The target is a DUF6673 domain-containing protein from Lachnospiraceae.

Target sequence: MKQIKVKILGVELESPLLNPEIAKHYEEGLLTVVKKSHQAQTCKSNSESIKMMCSSVIEFIDDVFGAGSAKRVLGDDTDLLTCLDAFEELSEIYEKQVNLLIEEKYEQVKKKAEIKDGN

Starting nanobody (VHH), numbered sequentially rather than by an antibody scheme: QVQLVETGGGLVQPGGSLRLSCAASGFTFRILYSGWARQVPGKGLEWVSYILFASVRLYQDSVKGRFTISRDNAKSTVYLQMNSLKPEDTAVYYCATLYLDLDTYVFKISWGQGTQVTVSS

Modelled complex:
């Protein structure tokens, strides 16, 4: 499967994001983090709520990009605001990063077809 | 705390369209998602659609292709464009926003008061 490179908090990660099963897994992972944010409302302490949310983002990154990826992006010790920054960037990767790569490839193919016809 | 105001409900014939609006106001918060739930008469509350930040849009299967959610971050407003409305879409529609309170670091949900949508001949 072709690996697609993206950046999260300035860290380069790769995953076969144009494979339909990986794309589905990513979509399901986003929903799982959202469900954890609902559960965080009913935690008895702020420390439990913060841990639940950070853990959910860490697991999501590792599930999509492979073990150790969240450690590269977030470090050994992380915090709620950094995790939410990463999650927001993760939610945008197809729109802001992957789709741009597809558009660049399409324009390259289009230009090659035009040059071939002119000669 | 976040306060939500819905507008745009009403009475419409089957096949018609409505656009719901939800304006958020308040200070010191970070919105994770905004969306719409509906209370169908005689049934429980069900999620209809939500938008994660300003990008990822999710829909209940029964409304896919008919409803479109969008967000204007500059106005802190979420929209639900409802097309090809059916009698089973009749409900009170509630706007909801899940956010982090930046003063307390507690996750909260705010709900609007609801707007009635009635689809009837």
């Amino acid at each position: 499967m072709k690996q697609i490179k993206v950046k999260i908090l300035g860290v380069e990660l790769e995953s076969p994001l144009l494979n339909p099963e990986i794309a589905k897994h990513y979509e399901e992972g986003l929903l799982t983090v959202v469900k954890k944010s609902h559960q965080a409302q009913t935690c008895k302490s702020n420390s439990e709520s913060i841990k639940m949310m950070c853990s959910s983002v860490i697991e999501f990154i590792d599930d999509v990009f492979g073990a150790g990826s969240a450690k590269r992006v977030l470090g050994d010790d992380t915090d709620l605001l950094t995790c939410l920054d990463a999650f927001e960037e993760l939610s945008e990767i197809y729109e802001k990063q992957v789709n741009l790569l597809i558009e660049e490839k399409y324009e390259q193919v289009k230009k090659k077809a035009e040059i071939k016809d002119g000669n | 705390q976040v306060q939500l105001v819905e507008t745009g409900g009403g009475l419409v014939q089957p096949g018609g369209s409505l656009r719901l609006s939800c304006a958020a106001s308040g200070f010191t918060f970070r919105i994770l998602y905004s969306g719409w739930a509906r209370q169908v008469p005689g049934k429980g509350l069900e999620w209809v659609s939500y938008i994660l930040f300003a990008s990822v849009r999710l829909y209940q299967d029964s409304v896919k292709g008919r409803f479109t959610i969008s967000r204007d971050n500059a106005k802190s407003t979420v929209y639900l464009q409802m097309n090809s409305l059916k009698p089973e879409d009749t409900a009170v529609y509630y706007c909801a926003t899940l956010y982090l309170d930046l003063d307390t670091y507690v996750f909260k949900i705010s709900w609007g008061q609801g707007t009635q949508v009635t689809v009837s001949s």

All structures and binding effects here were computed, so read them as predictions rather than measurements.

The first step paired Y33F in the binder's CDR1 with F53L in CDR2, and their predicted effect was to weaken binding greatly. Y33 had rested against target V34 and H38 and hydrogen-bonded to H38, while F53 had covered target F87, E88 and S91. Phenylalanine lacks tyrosine's hydroxyl, and leucine lacks a flat aromatic face, so either loss could have mattered. The variant could not be placed reliably on the target, and the starting design was kept.

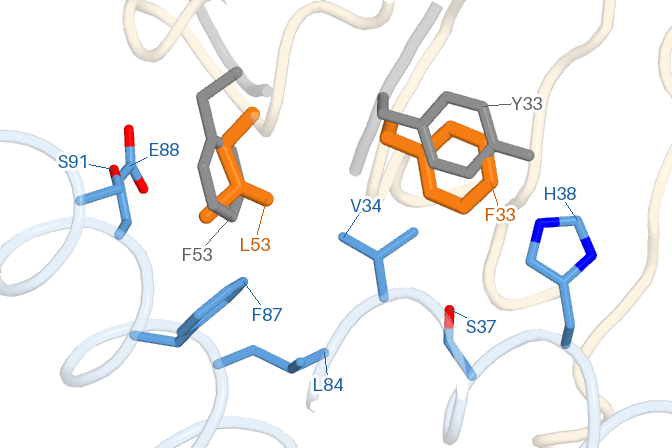
Binder F53L and Y33F with target V34, S37, H38, F87, E88 and S91, showing old side chains in gray, new ones in orange and target residues in blue. Only one of the repeated predictions is pictured each time, with dashes for its possible hydrogen bonds; the discussion ignores those that don't recur across predictions.

Given L100P and T104I, both in CDR3, the expected binding was sharply diminished. L100 had leaned on target L80, and the backbone of T104 had hydrogen-bonded to target N46. Proline restricts the backbone and isoleucine replaces a hydroxyl with hydrophobic bulk, so the loop may have changed shape. No dependable binding geometry emerged to check that against, and neither replacement was kept.

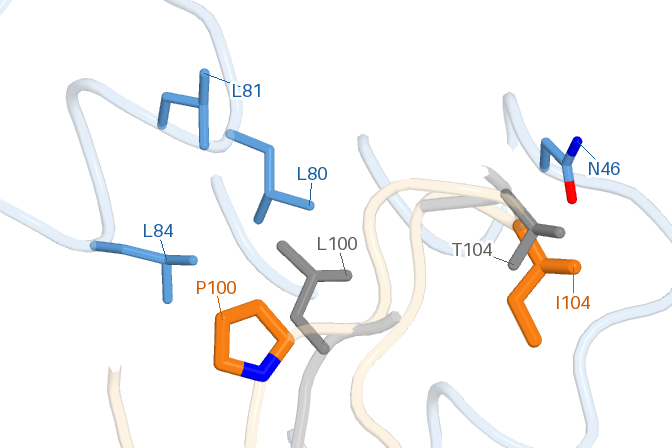
Binder L100P and T104I with target N46, L80, L81 and L84.

Incorporating L58F in CDR2 and I109L in CDR3 was predicted to boost affinity. Position 58 stayed against target L31, where a phenyl ring plausibly offered more hydrophobic surface. I109 had lain against target Q41, whereas L109 hydrogen-bonded to it through the binder's backbone.

Elsewhere, binder S55 traded its hydrogen bond with target E95 for bonds to the side chain and backbone of target S91, and binder L98 reached target Q41. Binder Y50 and F53 lost contact with target L31 and S91, respectively. Neither replacement could take the credit alone, and both were carried forward in the best design so far.

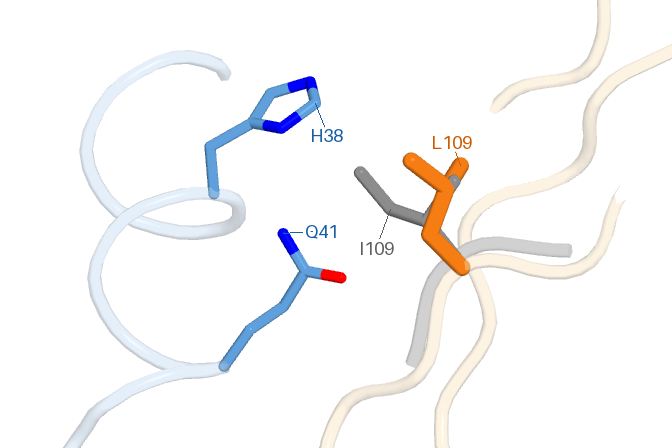
Binder I109L with target H38 and Q41.

Carrying L102V in CDR3, the binder formed a modelled interaction weaker than that of the best design so far. L102 had only grazed target L81, and the shorter valine made no consistent contact. Binder S55 lost its hydrogen bonds to target S91, although binder L32, Y50 and F58 picked up target F87, L31 and L30, respectively. Such scattered changes suggested a shift in how the binder sat, but the local contacts explained little. L102 stayed.

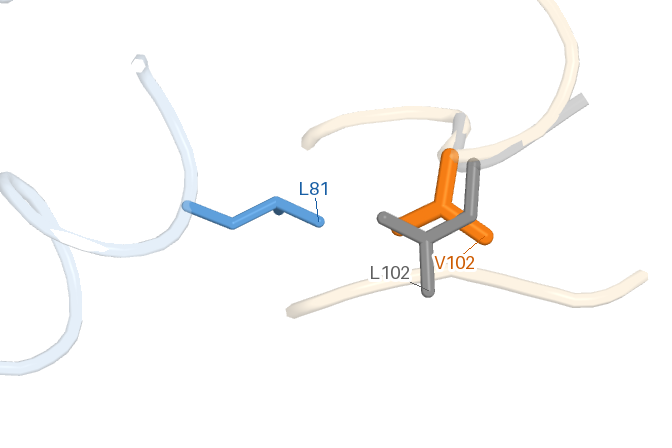
Binder L102V with target L81.

The variant with L52P in CDR2 and Y105M in CDR3 was set against the best design so far, and its computed binding was far inferior. L52 had nestled among target L30, V34, F87 and S91, a largely hydrophobic patch well suited to leucine, and Y105 had lain on target L81. Proline probably filled the patch poorly or distorted the loop, while methionine gave up an aromatic ring. With no credible complex to inspect, the cause remained open, and both were dropped.

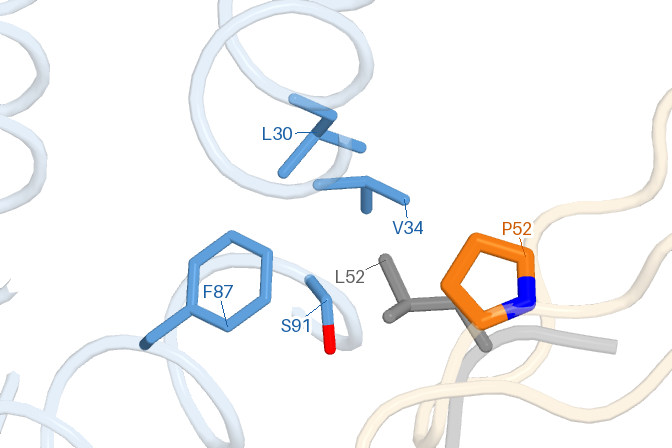
Binder L52P with target L30, V34, F87 and S91.

It seemed that F53I in CDR2 together with F107W in CDR3 left predicted affinity much lower. I53 still met target F87 and E88. W107 kept target A40, Q41 and M53 but exchanged target L80 for L84, perhaps because the larger ring could not sit where phenylalanine had.

Binder S55 lost its hydrogen bond to the target S91 side chain, binder L109 lost its bond to target Q41, and binder R30 packed less closely with target D85. New contacts from binder L32 and Y50 to target F87 and L31 apparently did not compensate, and the pair was discarded.

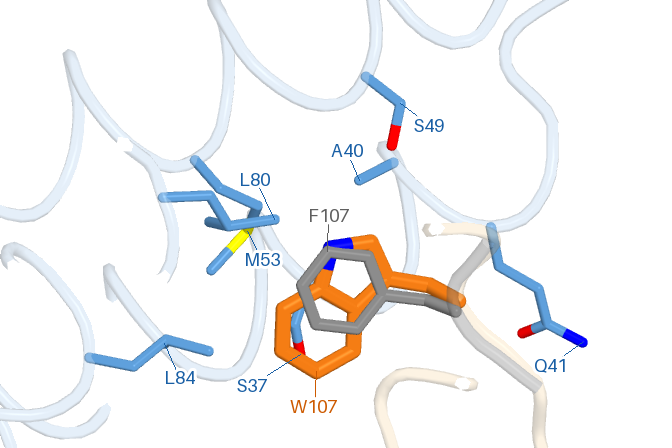
Binder F107W with target A40, Q41, M53, L80 and L84.

What S55G in CDR2 and L109T in CDR3 did to predicted binding was weaken it severely. S55 had hydrogen-bonded to target S91 and touched target E92, while the L109 backbone had bonded to target Q41. Glycine removes the serine hydroxyl and loosens the backbone, and threonine adds a branch close to the main chain. The variant's position on the target was too uncertain to interpret, and it was set aside.

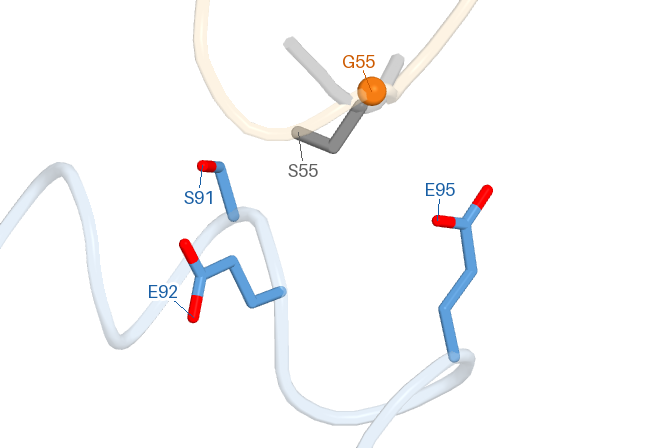
Binder S55G with target S91, E92 and E95.

Given S55G again, now with T104S in CDR3, expected binding was greatly diminished, with no trustworthy bound arrangement. T104 had reached target N46 through its backbone, which serine could in principle also do. That put suspicion on the shared glycine and the loss of hydrogen bonding to target S91, although S55G was not tested alone. The best design so far stood.

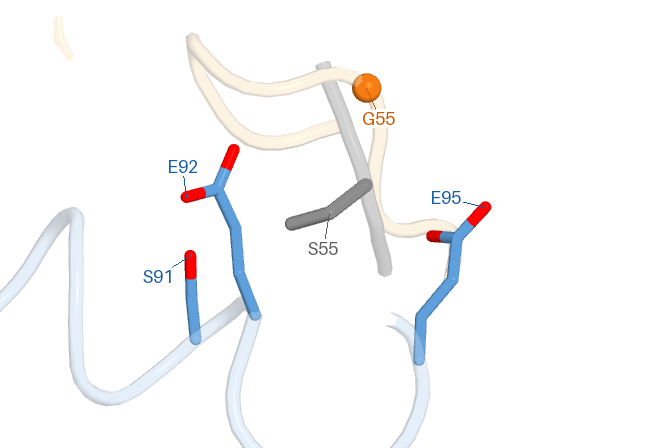
Binder S55G beside target S91, E92 and E95.

Incorporating L52N and F58W, both in CDR2, was predicted to reduce affinity drastically. Asparagine put a polar amide where leucine had met target L30, V34, F87 and S91, and tryptophan added bulk where F58 had met target L31. No convincing complex formed in the model, and neither was kept. A need for leucine's hydrophobic fit would suit both this result and the one with L52P, though each included another replacement.

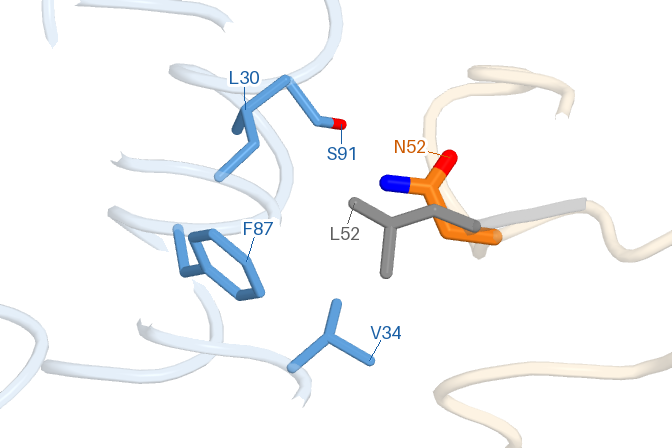
Binder L52N, with the variant overlaid on the earlier design's pose, beside target L30, V34, F87 and S91.

Carrying L98H in CDR3, the binder formed a modelled interaction stronger than that of the best design so far. Leucine had simply rested against target S37 and Q41. Histidine kept those contacts, hydrogen-bonded to both residues and reached target H38 as well. The likely lesson was that this polar stretch of helix suited a side chain able to both fill space and form hydrogen bonds.

Binder F53 and F107 also gained contact with target S91 and S37, respectively, while the backbone bonds from binder T104 and L109 to target N46 and Q41 disappeared. L98H was carried forward.

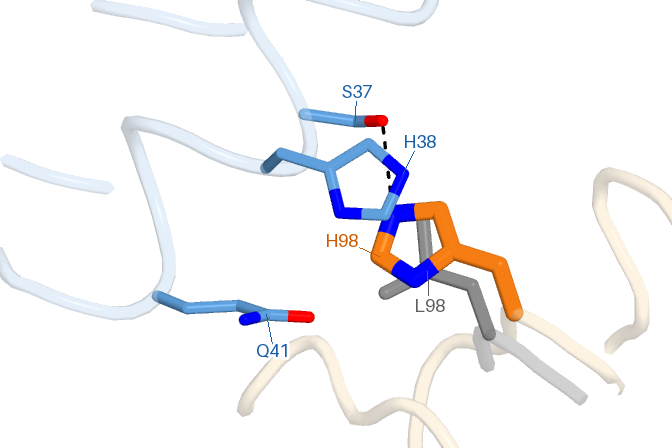
Binder L98H with target S37, H38 and Q41.

When the variant with R30I in CDR1 and S55D in CDR2 was compared with that new design, its computed binding proved far inferior. R30 had formed salt bridges with target D85 and E88 and hydrogen-bonded to the backbone of target L84, none of which an isoleucine side chain can do. Aspartate brought a negative charge to where S55 had bonded to target S91, near target E92 and E95. Both plausibly suited this acidic surface poorly, but there was no reliable placement to confirm it. The pair was rejected.

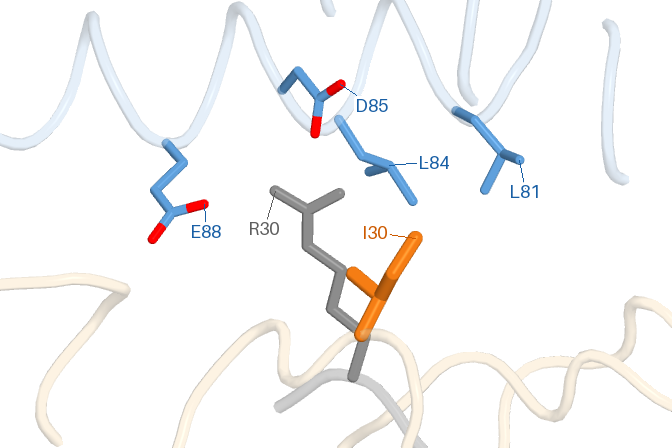
Binder R30I with target L81, L84, D85 and E88.

On its own, F53W in CDR2 appeared to leave predicted affinity much lower. Phenylalanine had fitted against target F87, E88 and S91, whereas the tryptophan variant had no well-defined position on the target. Being aromatic was evidently not enough, and the larger indole may have been too much for the space. F53 stayed.

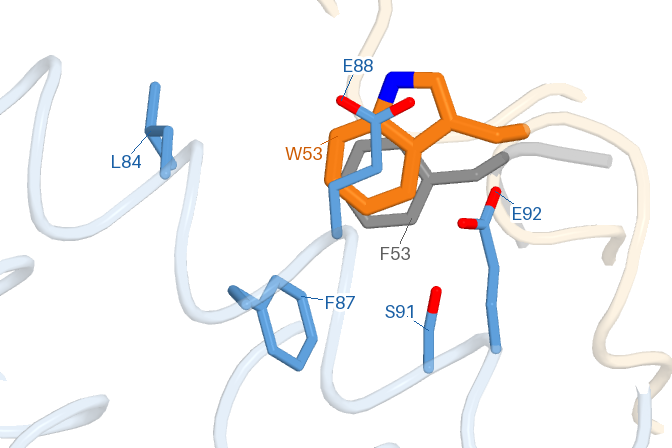
Binder F53W with target L84, F87, E88, S91 and E92.

The next step was V106T in CDR3, and its predicted effect was to leave binding about as it was. Valine and the similarly shaped threonine both only brushed target N46, so the added hydroxyl seemed to find little to do. It was not adopted.

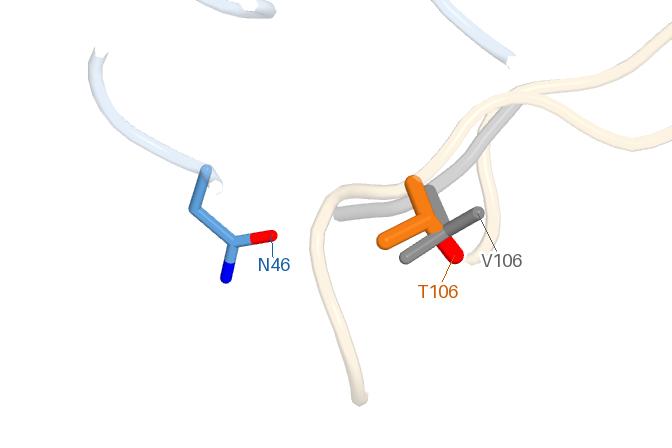
Binder V106T with target N46.

With F53Y in CDR2 and L102V in CDR3, binding was expected to diminish. Y53 kept target F87 and E88 and hydrogen-bonded to the backbone of target L84, but lost target S91. V102 again gave up the glancing contact with target L81. Binder H98 gained a hydrogen bond to the target S37 backbone, binder T104 regained its bond to target N46, and binder L32 met target F87, so extra contacts did not guarantee a better prediction. L102V had been unfavorable alone, which left the tyrosine's role unclear. Neither was kept.

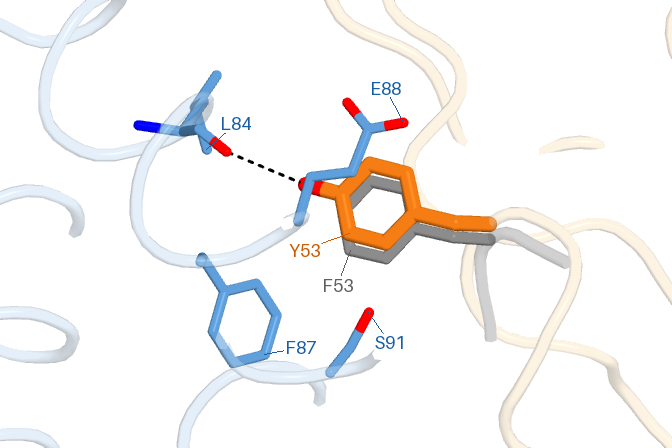
Binder F53Y with target L84, F87, E88 and S91.

Incorporating Y50I in CDR2 and L109T in CDR3 raised the predicted affinity. Neither tyrosine nor isoleucine at position 50 held a consistent target contact, and position 109 only skimmed target H38 and Q41 before and after. Binder H98 even lost its hydrogen bond to target Q41, so the contacts did not explain the gain. Both replacements joined the best design so far. The tolerance of L109T here added to the suspicion that S55G had been the problem in their earlier pairing.

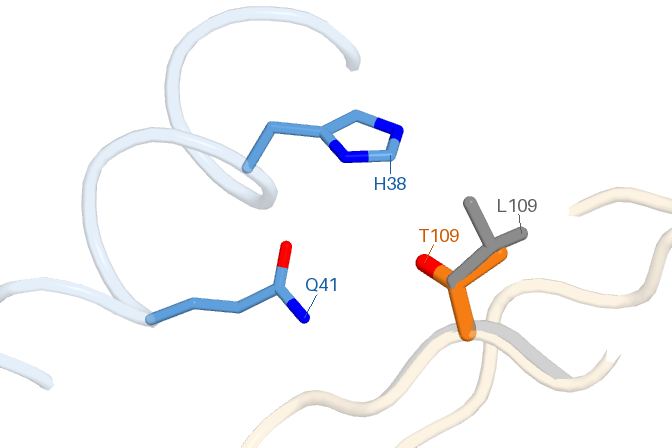
Binder L109T with target H38 and Q41.

Carrying F53V and V56L in CDR2, the binder was predicted to interact more weakly than the best design so far. V53 kept target E88 but no longer reached target F87. V56 had sat against target L30 and S91, while the longer leucine made only marginal contact with those and with target Y26 and E27.

Binder L52 also lost target F87, binder R30 lost its packing against target L84, binder S55 switched its hydrogen bond from target S91 to E95, and binder F58 picked up target E27. The loop may have slid partly off its hydrophobic patch. Both replacements were dropped.

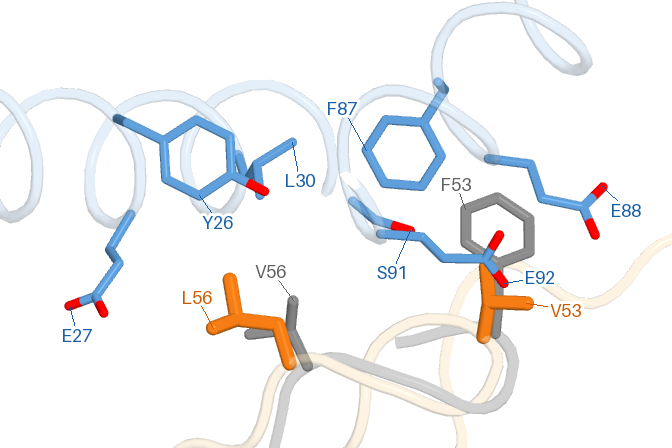
Binder F53V and V56L with target Y26, E27, L30, F87, E88 and S91.

The S55T variant in CDR2 was set against the best design so far, and its computed binding was about the same. Serine had hydrogen-bonded to the side chain of target S91, whereas threonine bonded to that residue's backbone and lay against target E92 and E95. Either small hydroxyl-bearing residue seemed to serve, and serine was retained.

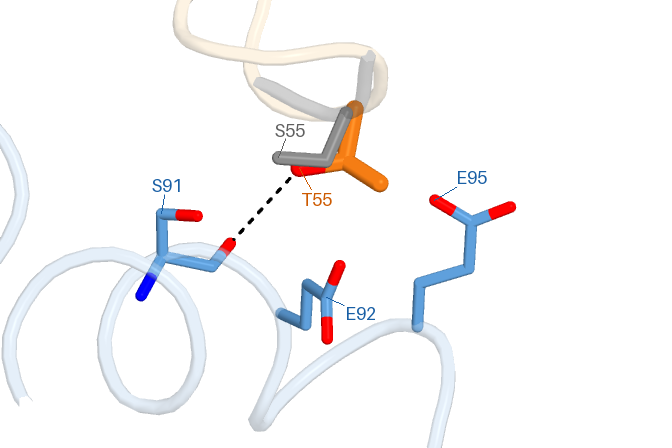
Binder S55T with target S91, E92 and E95.

The best design overall carried Y50I, L58F, L98H and I109T (by way of leucine). It was predicted to bind far better than the start, with a confidently modelled interface.

Final sequence: QVQLVETGGGLVQPGGSLRLSCAASGFTFRILYSGWARQVPGKGLEWVSIILFASVRFYQDSVKGRFTISRDNAKSTVYLQMNSLKPEDTAVYYCATHYLDLDTYVFKTSWGQGTQVTVSS

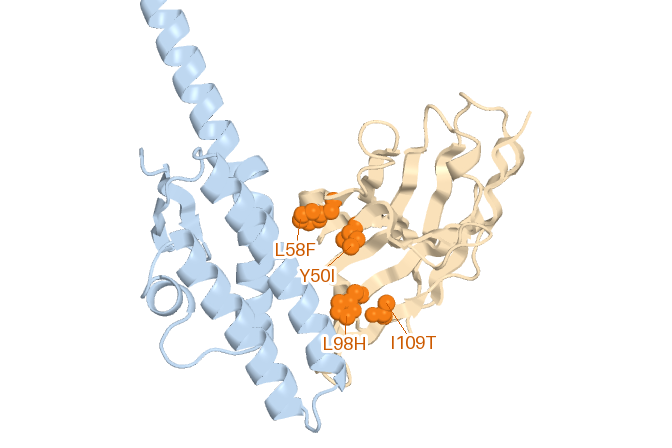
The whole final complex, with the target in pale blue, the binder in pale orange and side chains that differ from the start as orange spheres.

Taken together, the predictions favored a close hydrophobic fit from binder L52, F53, V56 and F58 over target L30, L31 and F87, with binder L32 joining in. Binder L100, Y105 and F107 supplied similar coverage of target M53, L80, L81 and L84. On the polar surfaces, the favored design placed a positively charged R30 against target D85 and E88, a hydrogen-bonding Y33 against target H38, and a small hydroxyl side chain at 55 against target S91. Histidine at binder 98, facing target S37, H38 and Q41, was the only gain traced to a single replacement. Binder I50 and T109 were favored as a pair for reasons the contacts did not reveal.

The predictions argued most directly against tryptophan at binder 53 and valine at 102. Less certainly, because these came in pairs, they disfavored proline at 52 or 100, asparagine at 52, glycine or aspartate at 55, smaller aliphatic residues at 53, tryptophan at 58 or 107, and removing the charge of R30 or the hydroxyl of Y33.